# Tuning a helical minibinder against an excinuclease subunit

The target is the nuclease subunit of the excinuclease complex from Synechocystis, or possibly one domain of it. The site takes in a short strand, helical surfaces and a long loop.

Target sequence: MADSLPDLADLTPLPFLTTAGTIDPSYEKRIGVYAIFDQHQTLQYVGYSRNLAISLLQHLVRQPDHCHGLKVHTVDRPDRQLLVQIQNHWLTGQFPPGNGSEAKLWSESINVQDYWTAAEATTVAKSEEGDKPKLLKKIARRLEAEILAKLEARGVRQQIRFNPKLKEQGLLDVT

Starting binder, 64 residues in four helices: QYYERLGLTREEWEQMKALERAGPKYTPEEQRQGQRFLELFQRAQERAFGDRDEDWDSWARRRQ

A model of the two together, with the target as the first chain:
């Protein structure tokens, strides 16, 4: 049992993306706790993961404007209780929006209903139930294109593939 | 409304958003208020996902 938990202030600040424009491949299959910072170095979210590379990519597509800096503490074993303890330790005295008012936007698949236009909402509401999956898929493809364009303009060079099965449900996610 | 899923009133939701904007340094009163909101969010997250996060449990089972 460790005598103390790692302190967020002691961790090295890292850019969210490598200079090659990717999530660092060394995070693949790595287990740990992470803190995400925006362009102004403001803490946005603290989370933990069994595969840091996947979780960081999910945050990047869900919050493309807010993933600029990163602090990471990795562990060797998938000890959820320890990861939660570290997460709570880092959140002590801190109230980032991703662990509060924006938690849905950081932790859940992108839902088109959070972003669709009034015209799109009306079109879906008036459609027959059997037609709704195709309409939701069209909206999801519009949002996908907007997200990918924003990430490309920011310098992301990693290939990003959204799960095609989710689009008919009006959802976007990389898993 | 998302805040209703969390069991918060509209007033509590607005107070929490204001607190989030006030950081990263907080008065002792703000820290006590913020800690209360954080605990509400963590409890709500546990109700929605449980201690066995579906993504966490799904990854663990796939490796077995």
């Amino acid at each position: 049992m460790a005598d103390s938990l790692p302190d967020l202030a002691d961790l090295t600040p890292l850019p969210f993306l490598t200079t090659a424009g990717t999530i660092d491949p060394s995070y693949e299959k790595r287990i740990g706790v992470y803190a995400i910072f925006d362009q102004h170095q403001t803490l946005q979210y603290v989370g933990y993961s069994r595969n840091l590379a996947i979780s960081l990519l999910q945050h990047l597509v869900r919050q493309p404007d807010h993933c600029h800096g990163l602090k990471v503490h990795t562990v060797d074993r998938p000890d959820r209780q320890l990861l939660v303890q570290i997460q709570n330790h880092w959140l002590t005295g801190q109230f980032p929006p991703g662990n509060g008012s924006e938690a849905k936007l950081w932790s859940e698949s992108i839902n088109v209903q959070d972003y669709w236009t009034a015209a799109e909402a009306t079109t879906v509401a008036k459609s027959e139930e059997g037609d709704k999956p195709k309409l939701l898929k069209k909206i999801a493809r519009r949002l996908e294109a907007e997200i990918l364009a924003k990430l490309e303009a920011r310098g992301v060079r990693q290939q990003i593939r959204f799960n095609p099965k989710l689009k008919e449900q009006g959802l976007l996610d990389v898993t | 409304q998302y805040y209703e899923r969390l069991g918060l009133t509209r007033e509590e939701w607005e107070q929490m958003k204001a607190l989030e904007r006030a950081g990263p340094k907080y008065t002792p009163e703000e820290q006590r208020q913020g800690q209360r909101f954080l605990e509400l969010f963590q409890r709500a997250q546990e109700r929605a996902f449980g201690d066995r996060d579906e993504d966490w449990d799904s990854w663990a089972r796939r490796r077995q």

The binder's second and third helices lie against the target loop around Phe95 and Ser101. Its first helix reaches target Lys104 and Glu108, and its fourth sits by target Arg50 and Arg80. Every structure and binding outcome here is predicted, and none is measured. Each mutant is made from the best binder so far, the working design, and compared with it.

## The fourth helix and the face of the third

A60E replaces a fourth-helix alanine that only grazes target Arg50. As a result of the edit, predicted affinity holds, and the working design stays as it is. The new glutamate rests against target Pro78, and binder Phe41 picks up target Asn99 and Ala103, apparently to little effect.

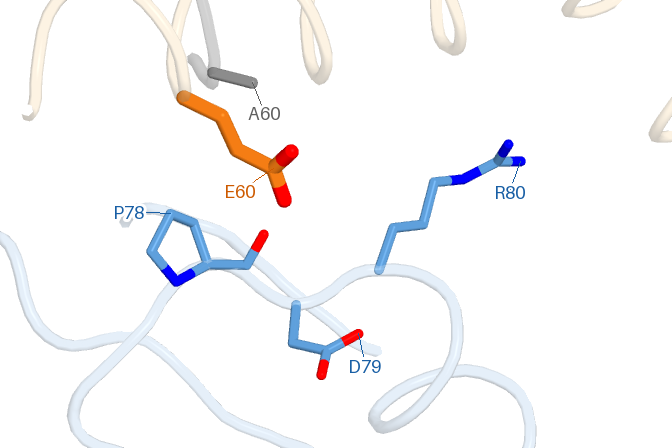
A60E by target Pro78 and Arg80, with the old binder laid onto the new pose; in close-ups the old side chain is gray, the new one orange and the target blue. Throughout, dashed lines are the polar contacts of just the one model drawn; only those that persist from model to model count as bonds in the text.

G34A adds a methyl group where the third helix brushes target Phe95. If tested, it should come out ahead of the working design, so it is kept. Binder Ala34 packs against that ring, as do binder Met16 and Glu20. The methyl probably fills a small gap, and alanine also favors a helix more than glycine does.

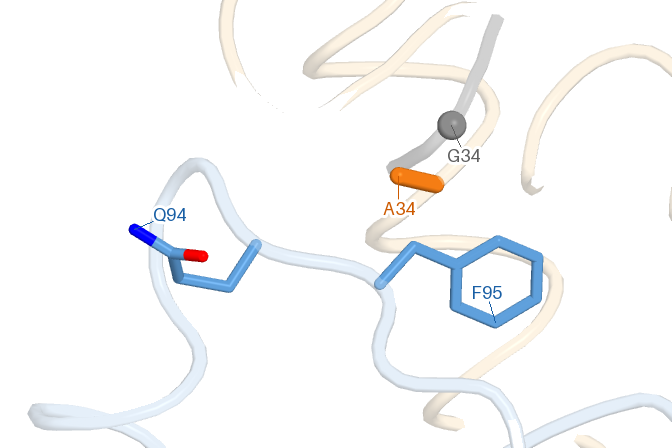
G34A beside target Gln94 and Phe95.

F49Y puts a hydroxyl on a third-helix ring that lies against target Ser107 and Glu108. If this edit were made, binding would probably be compromised, and it is dropped. The tyrosine hardly reaches target Glu108, and binder Asp51 loses its hydrogen bond to target Tyr48. The hydroxyl may not fit without displacing the ring.

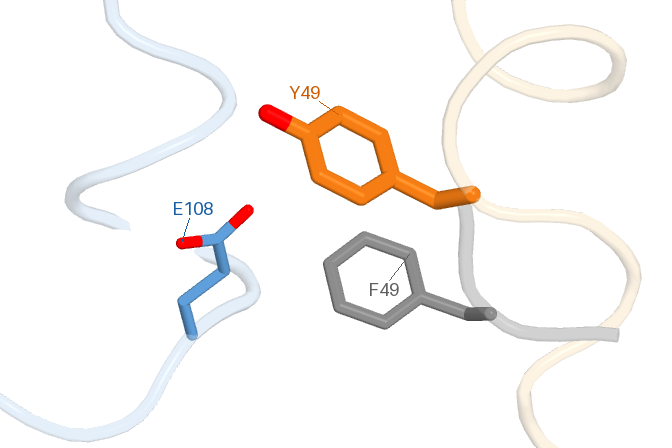
F49Y near target Glu108, with the old binder laid onto the new pose.

F37P+D53E changes two helices at once. Binder Phe37 leans on target Phe95, while binder Asp53 forms a salt bridge with target Arg80 and a hydrogen bond with target Gln81. Predicted affinity after these edits stands far below that of the working design, and neither is kept. The mutant cannot be placed reliably on the target. I suspect the proline, which removes an aromatic contact and interrupts helical hydrogen bonding, but the longer acid could contribute.

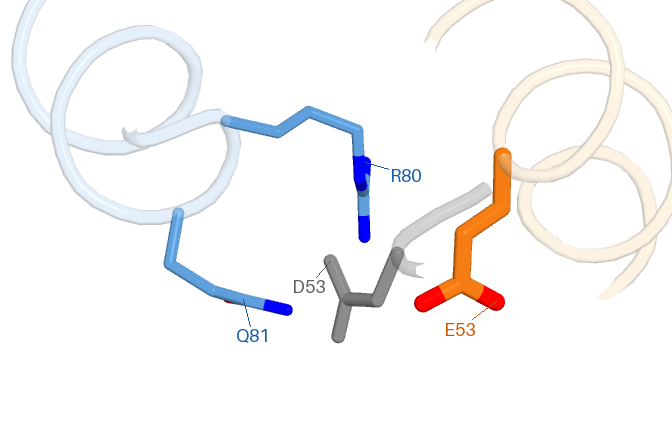
D53E by target Arg80 and Gln81, with the mutant laid onto the earlier design's pose.

## The binder's last loop and the helix before it

R52G removes a loop side chain that just skims target Arg80. Computed affinity holds as a result, so the arginine stays. Glycine makes no lasting contact with the target, suggesting that the original touch is worth little.

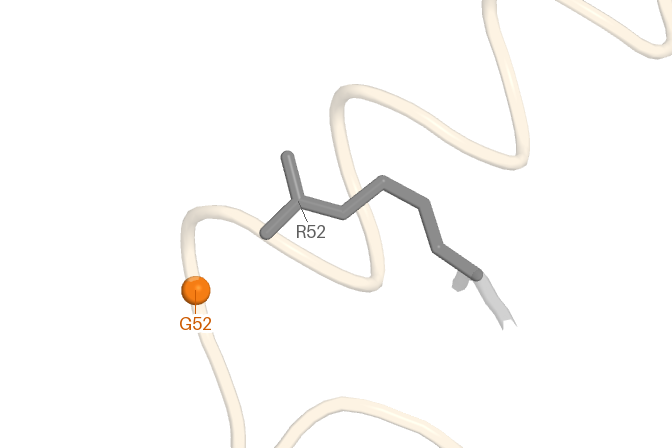
R52G, with the old binder laid onto the new pose and no target residue close enough to draw.

Q31K introduces a charge early in the third helix, where the glutamine sits against target Gly93. In a test it should come out level with the working design, and it is not adopted. The lysine merely brushes target Thr92. Binder Tyr26 gains a hydrogen bond to the backbone of target Phe95, while binder Glu20 and Ala34 lose their packing on that residue, so the changes may cancel.

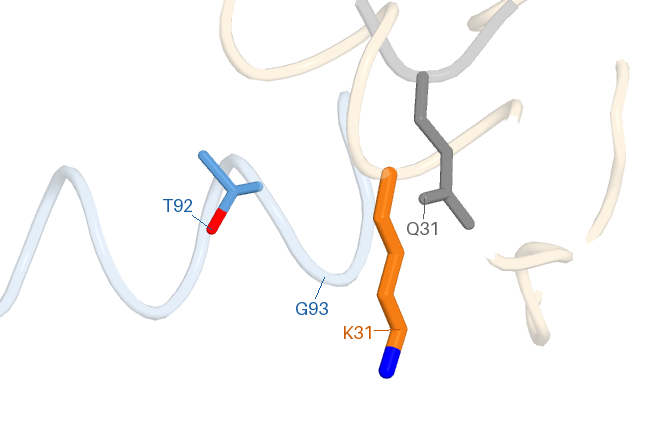
Q31K beside target Thr92 and Gly93.

F41P replaces a third-helix ring that covers target Asn99 and Ala103. Binding would probably suffer if this edit were made, so it is set aside. Proline keeps only a faint touch on target Asn99, and the distant salt bridge from binder Arg5 to target Glu108 disappears. A distorted helix, shifting how the binder sits, is a plausible cause.

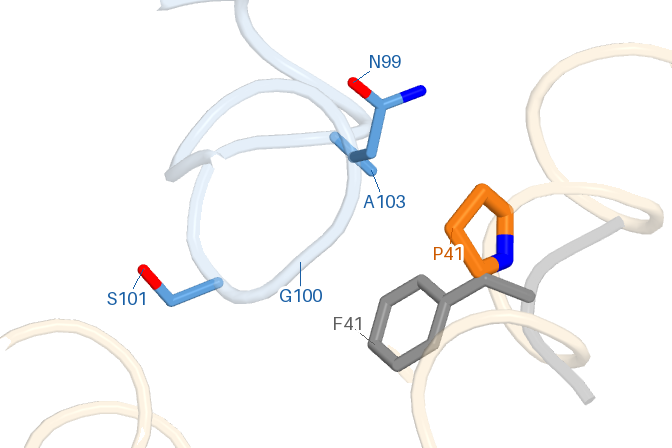
F41P with target Asn99, Gly100, Ser101 and Ala103.

R52S puts a small polar residue in place of the loop arginine that skims target Arg80. Modelled affinity after the edit stands above that of the working design, and it is carried forward. Serine itself scarcely touches target Arg80, but binder Asp51 gains a salt bridge to target Arg50, and binder Phe41 reaches target Phe95. Since glycine brings no gain, removing the positive charge seems insufficient. Serine may also hold the loop in a more useful shape.

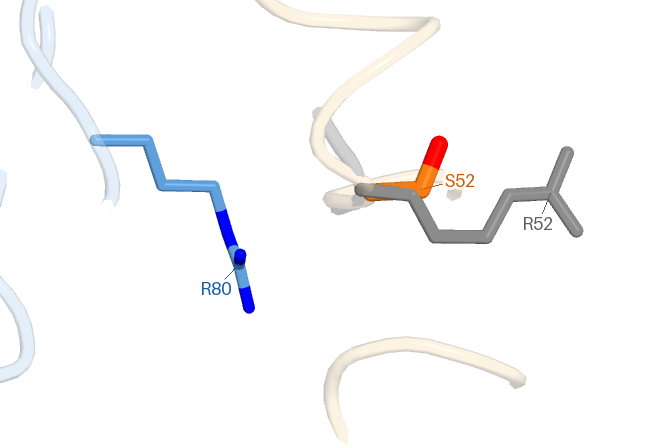
R52S near target Arg80.

## The patch around target Tyr48 and Arg50

W56F shrinks a fourth-helix ring that spans target Ile31, Tyr48, Ser49, Arg50, Pro78, Arg80 and Leu83. As a result, predicted affinity decreases, and tryptophan stays. Phenylalanine lets go of target Ile31, Tyr48 and Ser49, and binder Asp51 loses its hydrogen bond to that tyrosine. The patch seems to need the breadth of an indole.

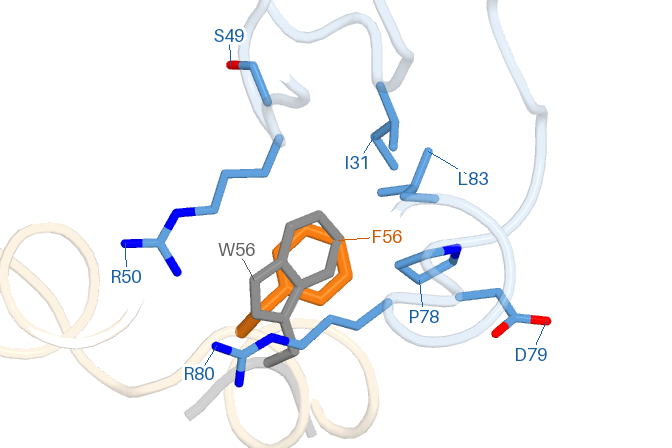
W56F among target Ile31, Ser49, Arg50, Pro78, Arg80 and Leu83.

D51S removes a loop carboxylate that hydrogen-bonds to target Tyr48 and pairs with target Arg50, in a residue whose backbone bonds to target Arg80. If tested, this mutant should fall behind the working design, so it is discarded. Serine retains only a glancing contact with target Arg80. It probably lacks the reach and charge to engage this basic patch.

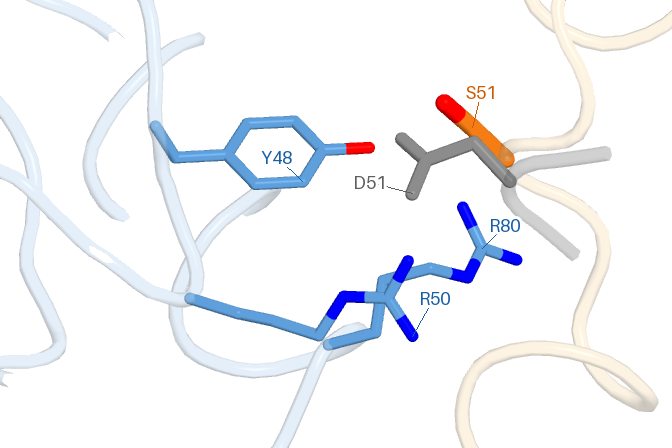
D51S with target Tyr48, Arg50 and Arg80.

## Along the target's Phe95 loop

E20L makes a second-helix position hydrophobic. The glutamate lies against target Phe95 and Gly100 and hydrogen-bonds to both the backbone and side chain of target Ser101. Were the edit made, binding would probably be severely compromised, and it is not kept. No trustworthy bound arrangement emerges. Leucine's side chain cannot accept hydrogen bonds, so the likely loss is a polar anchor on the loop.

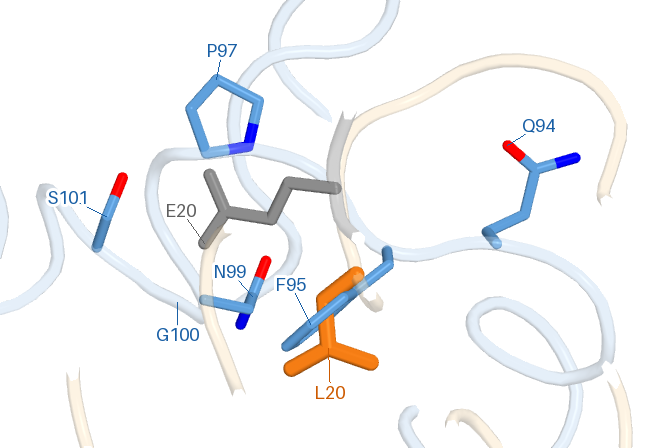
E20L by target Phe95, Gly100 and Ser101, with the mutant laid onto the earlier design's pose.

L38I moves the branch point of a third-helix side chain that touches target Leu91, Phe95 and Asn99. Expected affinity afterward stands above that of the working design, and the edit is adopted. Isoleucine keeps target Leu91 and Phe95, while farther away target Arg50 trades its salt bridge with binder Asp51 for one with binder Asp55. The binder may settle a little differently, but the contacts do not clearly explain the gain.

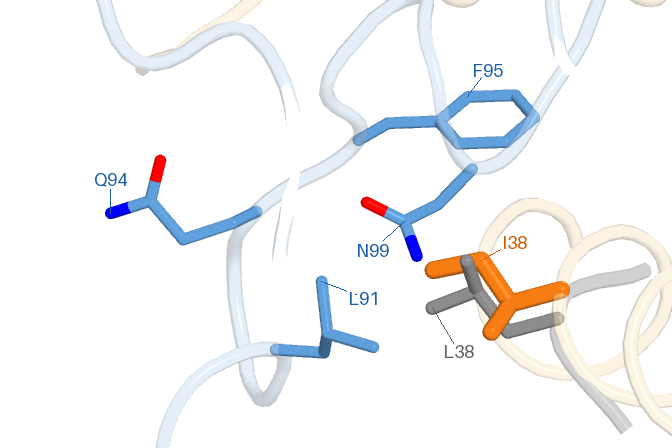
L38I among target Leu91, Gln94, Phe95 and Asn99.

F41V+E46R trims the ring lying on target Asn99, Gly100 and Ala103, and reverses the charge of a third-helix glutamate paired with target Arg80. As a result of the pair, predicted affinity increases, and both edits join the working design. The valine touches only target Gly100, and the new arginine sits near the like charge of target Arg80. Less packing and an apparent repulsion do not account for an improvement, and neither edit can be credited alone.

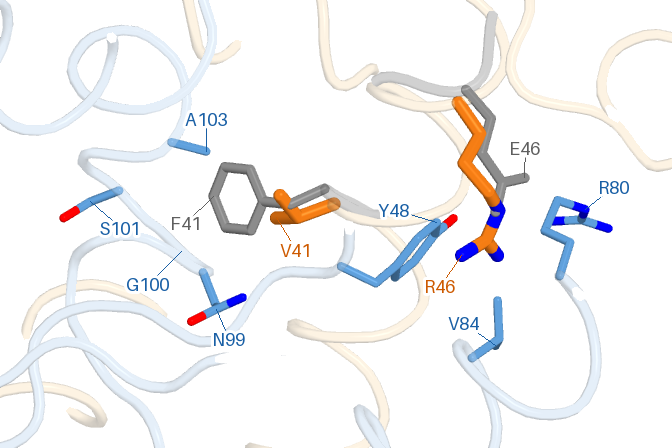
F41V+E46R with target Arg80, Asn99, Gly100 and Ala103.

E20N substitutes a shorter, neutral amide for the glutamate that touches target Phe95 and hydrogen-bonds to target Ser101. If tested, it should come out behind the working design, so glutamate remains. Asparagine still bonds to target Ser101 and adds a bond to the backbone of target Phe95. Hydrogen bonding alone therefore seems insufficient, and the carboxylate's charge or reach probably matters.

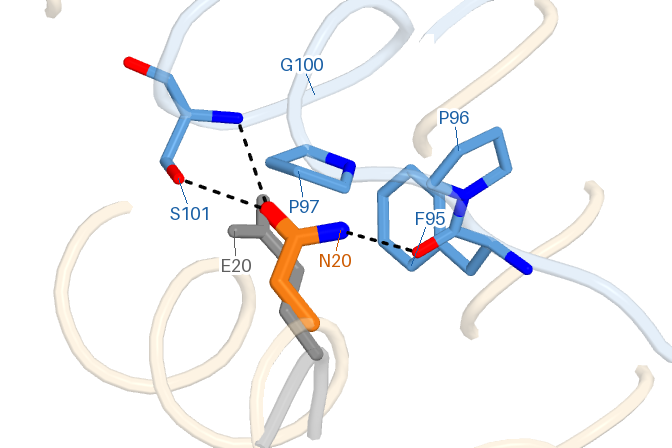
E20N beside target Phe95, Pro97 and Ser101.

V41W puts the largest side chain where valine rests on target Gly100. If it were made, binding would probably be greatly weakened, and it is rejected. The indole reaches target Tyr45, Gln87 and Asn99, while binder Asp53 loses its hydrogen bond to target Gln81 and binder Asp55 its salt bridge to target Arg50. The bulk may lever the fourth helix out of position.

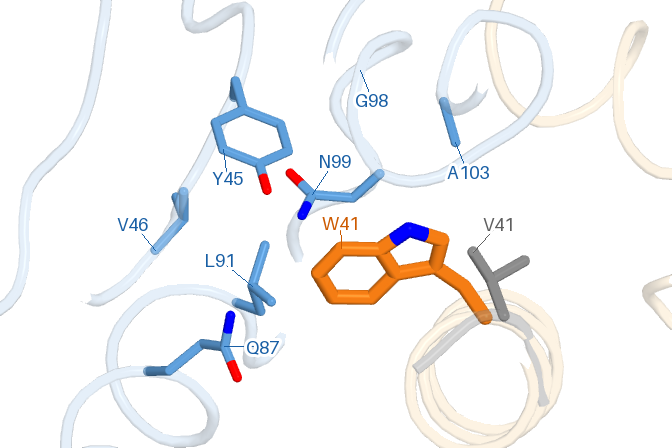
V41W among target Tyr45, Gln87, Leu91 and Asn99.

R5Q+V41L neutralizes the first-helix arginine paired with target Glu108 and enlarges the valine on target Gly100. Computed affinity after these edits stands below that of the working design, so neither is kept. The glutamine has no stable target contact, while the leucine adds target Ala103 as binder Tyr2 loses it. The missing salt bridge, crowding by leucine, or both could be responsible.

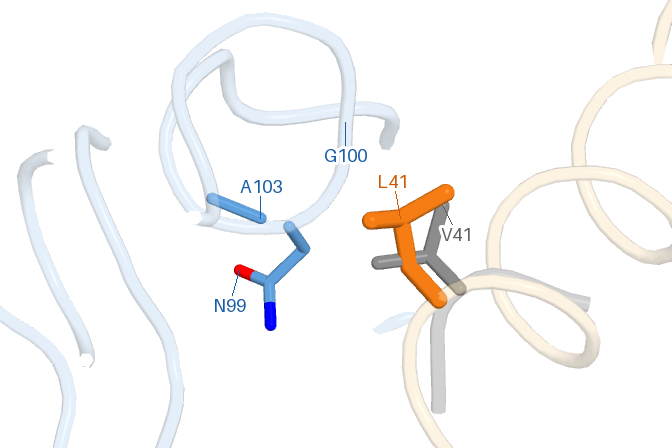
V41L with target Asn99, Gly100 and Ala103.

## The interface as a whole

The best design carries G34A+L38I+F41V+E46R+R52S. It is predicted to bind far better than the starting binder, with a confidently modelled interface.

Final binder: QYYERLGLTREEWEQMKALERAGPKYTPEEQRQAQRFIELVQRAQRRAFGDSDEDWDSWARRRQ

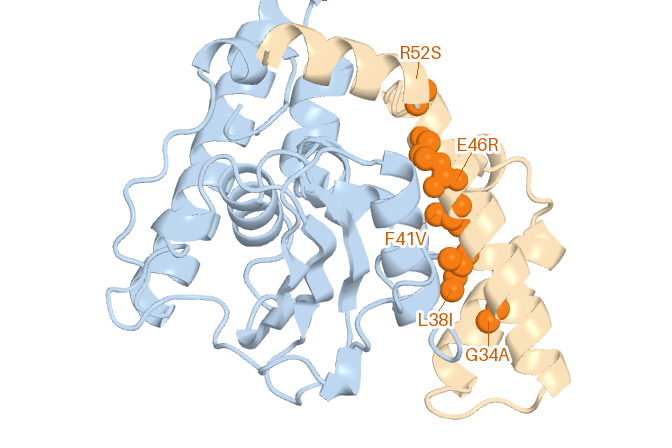
The final complex, with the target pale blue, the binder pale orange and the side chains that differ from the start as orange spheres.

At the target's long loop, the predictions favor glutamate at binder position 20 to hold target Ser101, and a hydrophobic cradle for target Phe95 that includes binder Ala34, Phe37 and Ile38. At the basic patch around target Arg50 and Arg80, they favor the broad ring of binder Trp56 and the carboxylate of binder Asp51, with serine beside it. Binder Asp53 and Asp55 supply the salt bridges there. Near target Glu108, they prefer phenylalanine to tyrosine at binder position 49, and the best design retains the salt bridge from binder Arg5.

Binder Val41 and Arg46 are supported only as a pair. The predictions argue against proline in the third helix, tryptophan at binder position 41, a smaller ring at 56, and neutral replacements for the acids at 20 and 51.